Researcher: The target is an HTH LytTR-type domain-containing protein from Cytophagales: MNHFSLSQHPGVHIGAHTRVQITEIVYCEGDRNYTHVHFVRRPKLTLSVTMRVLHERLGEQGFLRISRSAVVNLDYIAHYDSRQVILRNGLALPIARRRRKQVQSALESIF

The starting design is a 65-residue minibinder: QSNKVFFKDFFGKRYIFRDVEAARRARRENERRWEEALERDGADVEEYRRDLRHFDTIEEILRRR

This is the structural model for those sequences.
């Protein structure tokens, strides 16, 4: 079944020999030297990669950086305003003040 | 600051709310769509509850303006 899994969802390598489907990821949280990957249905995974590197690996078209400490999966945004994003699970994440115009613009182009 | 709240419900429908009355109208529409989905398609009731909780939060945000 190894090669046939490519037709379903081959996943993304996020580090630490870990491959995950991007649809499993809700958001990523930065913690100085570590990045925590938060999932829909399984425990968070802690990686020793920077937020920037992880975001590049995940692909920027499906994920948006809203602050130094947060990259969110656009598919999991339930609502937002100028100051925060609220995810499907109810989690509220603030938008960094210096990023508000960029984030607003990116979200408005998609909505 | 922005007076708008942007929302995408479970069905992928997108809304822009400027006041609580707009959100309440959308809530009623969303509930009608959910009624049909729950009865016809065997939809996940927990996702319906998530949409309801999001409308509660959105109305609270807009009410404070």
């Amino acid at each position: 079944m190894n090669h046939f899994s490519l037709s379903q969802h081959p996943g993304v390598h996020i580090g630490a020999h870990t491959r995950v489907q991007i649809t499993e990821i809700v958001y990523c949280e930065g913690d100085r030297n570590y990045t925590h990957v938060h999932f829909v249905r399984r425990p968070k995974l802690t990686l020793s990669v920077t937020m920037r590197v992880l975001h590049e690996r995940l692909g920027e078209q499906g994920f948006l950086r809203i602050s130094r400490s947060a990259v969110v999966n656009l598919d999991y945004i339930a609502h937002y305003d100028s100051r925060q994003v609220i995810l499907r699970n109810g989690l509220a994440l603030p938008i960094a003040r210096r990023r508000r115009k960029q984030v607003q613009s990116a979200l408005e182009s998609i909505f | 600051q922005s007076n708008k709240v942007f929302f995408k419900d479970f069905f992928g429908k997108r809304y822009i709310f400027r006041d609580v009355e707009a959100a309440r109208r959308a809530r009623r529409e969303n509930e009608r769509r959910w009624e049909e989905a729950l009865e016809r398609d065997g939809a996940d009731v927990e996702e319906y509850r998530r949409d309801l909780r999001h409308f509660d939060t959105i109305e609270e945000i807009l009410r404070r303006r």

How does it sit?

Modeller: The structures, and every verdict on binding, are computed rather than measured. The binder's first strand pairs with a target strand, with backbone hydrogen bonds from F6 to target Y80 and from K8 to target A78. Binder F6, K8 and R14 lie against target F111. On the binder's second helix, H54, T57 and I58 gather around target H79, while E47 and D51 form salt bridges with target R88. Binder R65 pairs with target D81.

Researcher: What comes of F6I in the first strand with R50Q in the second helix?

Modeller: This variant is a better predicted binder and becomes the parent sequence. Isoleucine keeps the backbone bond and the packing against target Y80 and F111, giving up target E108. Its branched shape may suit the strand. Position 50 only grazes target R88 either way. Binder V5 now meets target H79, and binder R14 hydrogen-bonds to the backbone of target F111. This comparison alone cannot divide the credit.

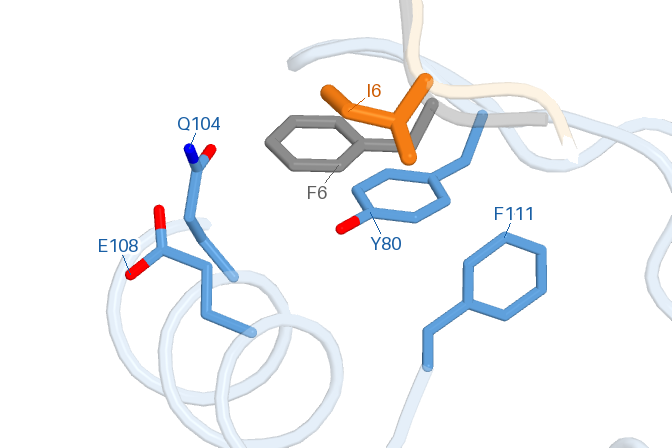
F6I beside target Y80, E108 and F111, with the old side chain gray, the new one orange and target residues blue. Dashes in these pictures mark polar contacts in a single prediction; the text counts only contacts that most of the models share.

Researcher: And F7M in that strand, with F10L in the following loop?

Modeller: Predicted affinity is higher, so both are carried forward. Methionine stays against target H79 but leaves target A78. Leucine rests on target R88, which phenylalanine hardly reached, and binder Q50 settles there too. The less bulky side chains may fit more closely, though either replacement could be responsible.

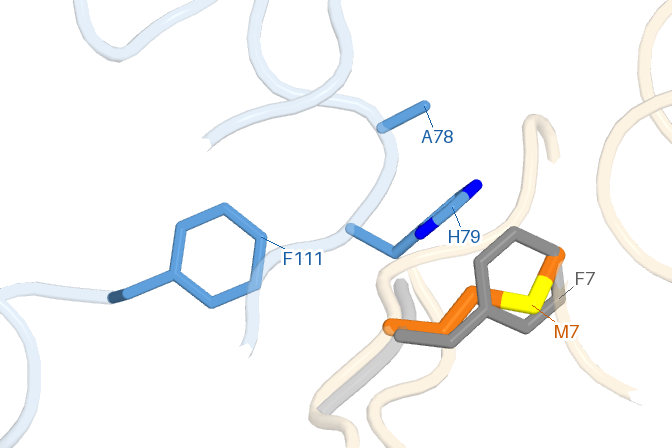
F7M with target A78, H79 and F111.

Researcher: What about K4Y in the opening loop and I58R in the second helix?

Modeller: The predicted effect is strongly negative, and no reliable bound arrangement emerges. In the parent sequence, K4 forms a salt bridge with target E108 and I58 leans on target H79. Tyrosine removes a charge, while arginine brings one into a packing contact; either might hurt.

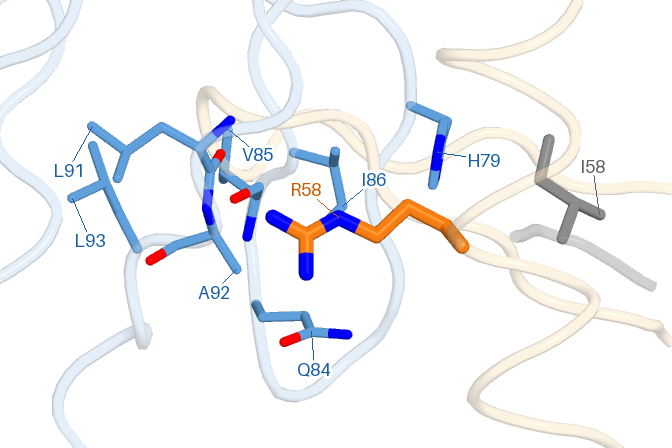
I58R laid onto the parent sequence's pose, near target H79, Q84 and I86.

Researcher: How does L10K fare alone?

Modeller: It is a poorer predicted binder. Where leucine lay along target R88, lysine puts a positive charge near the positive arginine, so repulsion is the likely cost.

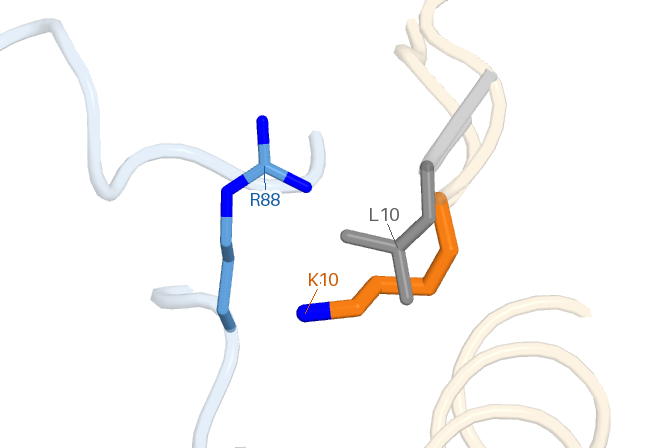
L10K beside target R88.

Researcher: And V5I, in the first strand?

Modeller: Predicted affinity is essentially unchanged, and valine stays. Both branched side chains contact target H79, so the extra carbon seems to add little.

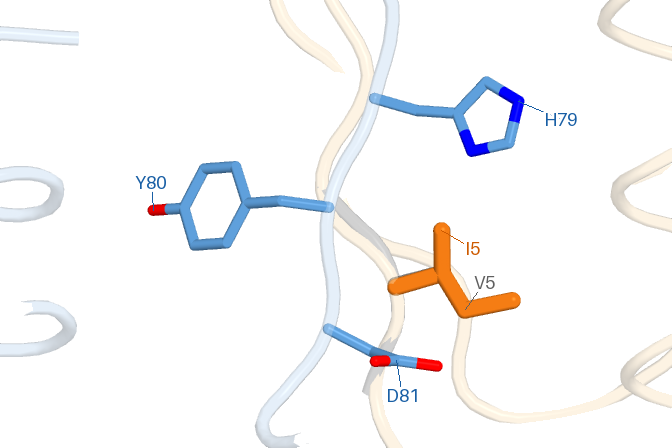
V5I with target H79, Y80 and D81.

Researcher: What happens with S2E near the amino terminus and H54F in the second helix?

Modeller: The variant is far inferior by the score and cannot be placed with confidence. S2 only brushes target S82, but H54 nestles among target A78, H79 and R88, hydrogen-bonding to H79 and the R88 backbone. Phenylalanine's ring cannot make those bonds. That is a plausible cause, although S2E is not cleared.

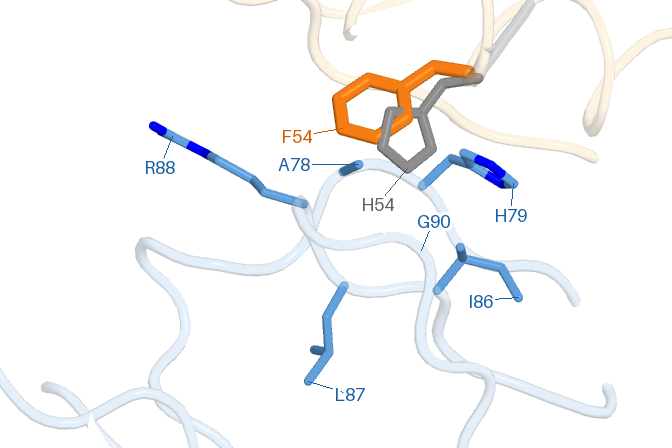
H54F laid onto the parent sequence's pose, among target A78, H79, L87 and R88.

Researcher: What about K8F in the first strand together with I58L?

Modeller: Predicted affinity is much lower, with no dependable model of the complex. K8 pairs with the backbone of target A78 and lies against target F111, while I58 contacts target H79. A rigid ring at 8 or different branching at 58 might spoil the fit, but their effects cannot be separated.

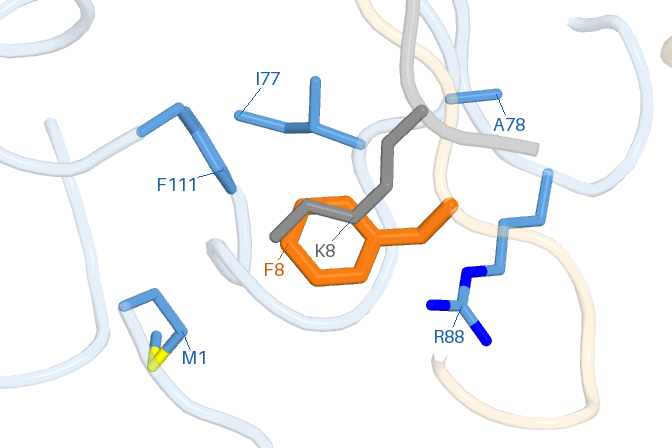
K8F with target A78, R88 and F111.

Researcher: What does Q50E do?

Modeller: The predicted effect is neutral, so glutamine remains. Glutamate keeps the packing against target R88 and adds a salt bridge to it. Perhaps the cost of drawing the charges out of water offsets their attraction.

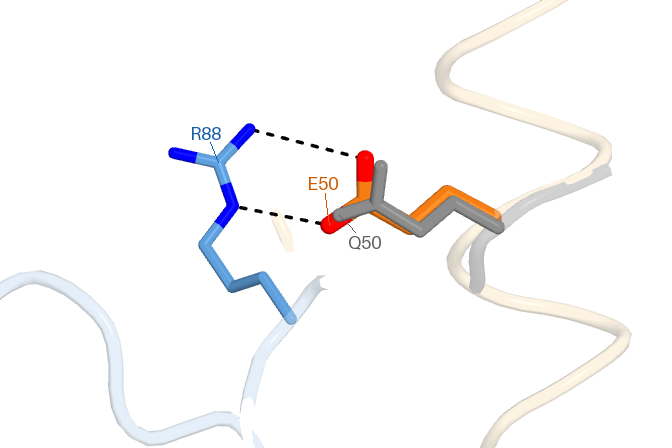
Q50E beside target R88.

Researcher: And R14Y, in the second strand?

Modeller: It is a much poorer predicted binder, and its placement is uncertain. Arginine both lies against target F111 and hydrogen-bonds to its backbone. That residue ends the target chain, where a flexible, positive side chain may fit better than a stiff ring.

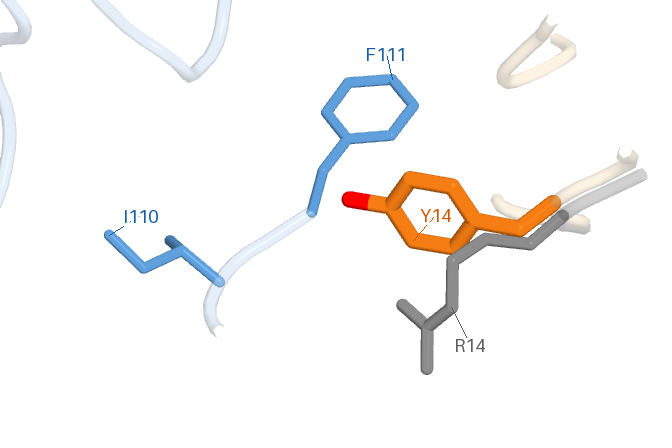
R14Y laid onto the parent sequence's pose, near target I110 and F111.

Researcher: How about L10E with T57H in the second helix?

Modeller: The pair is inferior by the score. Glutamate trades packing for a salt bridge with target R88, and histidine reaches target I86 as well as H79. However, binder Q50 loses its packing against target R88, and binder H54 its hydrogen bond to target H79. Those losses may outweigh the gains.

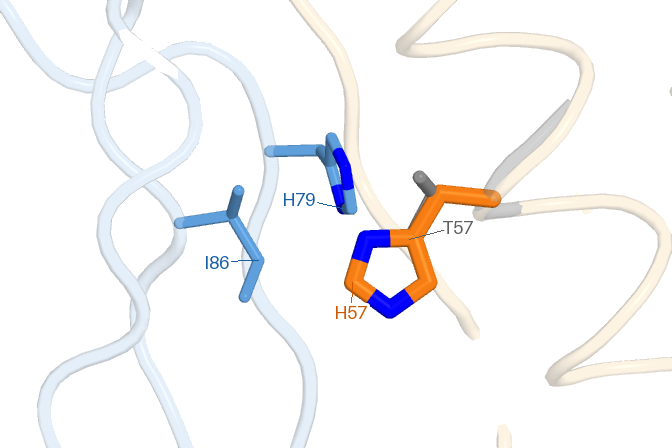
T57H with target H79 and I86.

Researcher: What follows from I6T and Q50K?

Modeller: Predicted affinity is far lower, and no convincing pose appears. Threonine keeps the branching but brings a hydroxyl to the aromatic target residues Y80 and F111. Lysine would sit near positive target R88. Either mismatch could contribute.

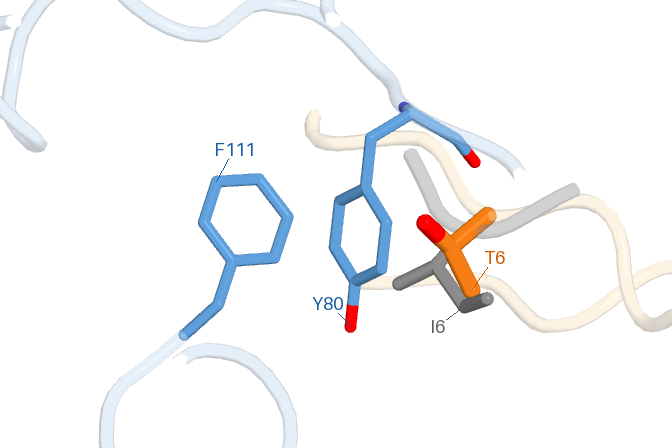
I6T laid onto the parent sequence's pose, beside target Y80 and F111.

Researcher: And I6F alone, restoring the starting residue?

Modeller: The predicted effect is strongly negative. The binder adopts a different pose, with residue 6 bonding to the backbone of target A78 instead of Y80, and touching both along with target F111. The larger ring apparently shifts the strand pairing. This isolates a preference for isoleucine in the current parent sequence, though the starting design accommodates phenylalanine without that shift.

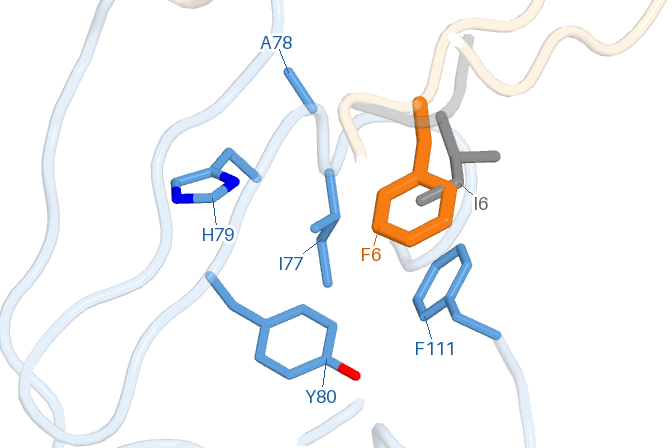
I6F with the old binder laid onto the new pose, near target A78, Y80 and F111.

Researcher: What about L10I?

Modeller: It is about level by the score, and leucine is kept. Both isomers rest against target R88, suggesting that nonpolar contact matters more here than exact branching.

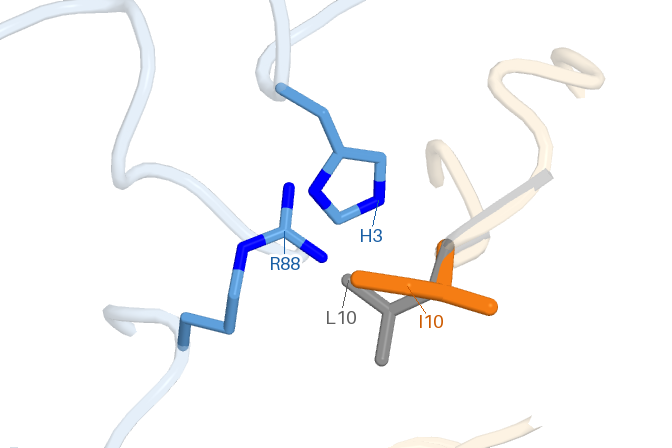
L10I with target H3 and R88.

Researcher: How does R14I fare?

Modeller: It is a far poorer predicted binder, with no trustworthy placement. Isoleucine's short, nonpolar side chain cannot reproduce arginine's hydrogen bond to the backbone of target F111. Taken with R14Y, this suggests that hydrophobic bulk is no substitute for arginine's reach, charge or hydrogen bonding.

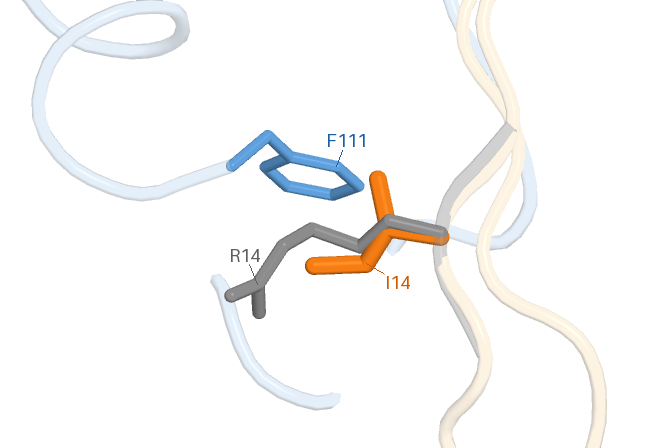
R14I beside target F111.

Researcher: And K4P, in the opening loop?

Modeller: The variant is superior by the score and becomes the parent sequence. The salt bridge to target E108 disappears, and proline only skims target Y80 and D81. Its binder neighbour N3, however, now lies against target D81 and hydrogen-bonds to both the backbone and side chain of target S82. Proline may stiffen the loop in a shape that presents N3.

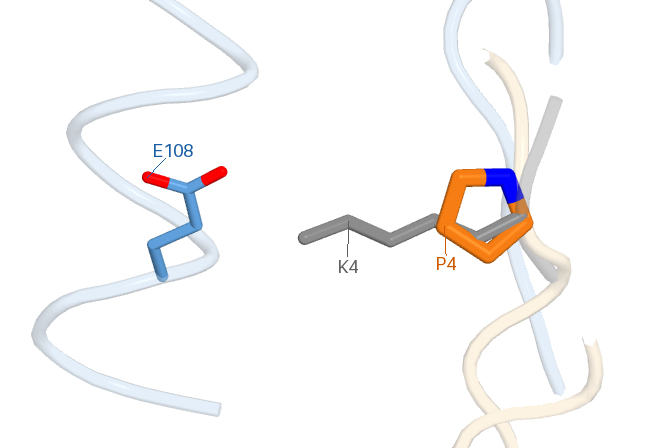
K4P with target E108.

Researcher: What about N3V with Q50D?

Modeller: Predicted affinity is much lower, and the bound arrangement is unresolved. Valine lacks asparagine's amide for bonding to target S82. Q50 hardly reaches target R88 in this parent sequence, which makes N3V the likelier cause, but aspartate could also unsettle the helix.

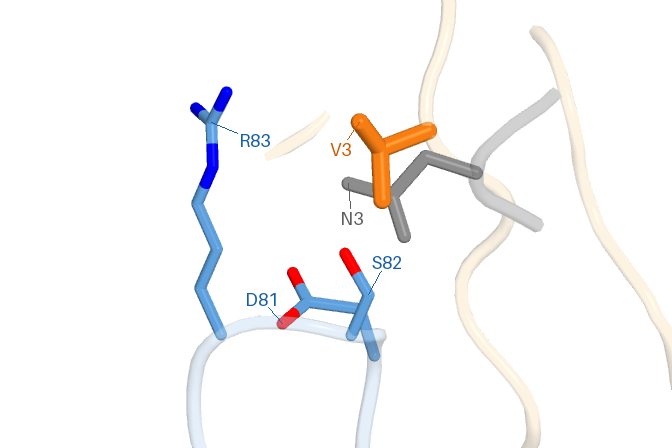
N3V with target D81, S82 and R83.

Researcher: Which design is best overall?

Modeller: The one carrying K4P, F6I, F7M, F10L and R50Q. It is a far better predicted binder than the start, with a confidently modelled interface: QSNPVIMKDLFGKRYIFRDVEAARRARRENERRWEEALERDGADVEEYRQDLRHFDTIEEILRRR

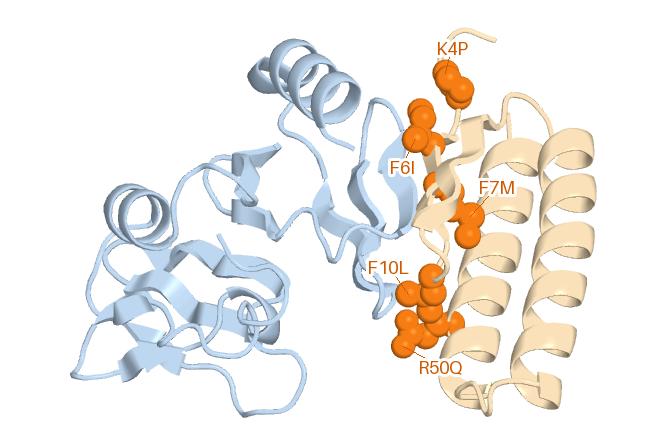
The whole final complex, with the target pale blue, the binder pale orange and side chains that differ from the start as orange spheres.

Researcher: What does this target want from a binder?

Modeller: The predictions favor a strand whose positions 6 and 8 pair with the backbone of target Y80 and A78, with isoleucine at 6 and lysine at 8 against target F111. They favor proline at 4 beside an asparagine at 3 that bonds to target S82, and leucine or isoleucine at 10 against target R88. Binder V5, M7, T57, I58 and a hydrogen-bonding H54 surround target H79, while binder R65 pairs with target D81. Arginine is preferred at 14, although it is not among the final design's main contacts.

They disfavor phenylalanine at 6, lysine at 10, and tyrosine or isoleucine at 14. Replacements at 3, 8, 54, 57 and 58 call for caution, though that evidence comes only from paired changes. Neither variant that adds a salt bridge to target R88 raises predicted affinity, so close packing and preserved hydrogen bonds look like the better guide.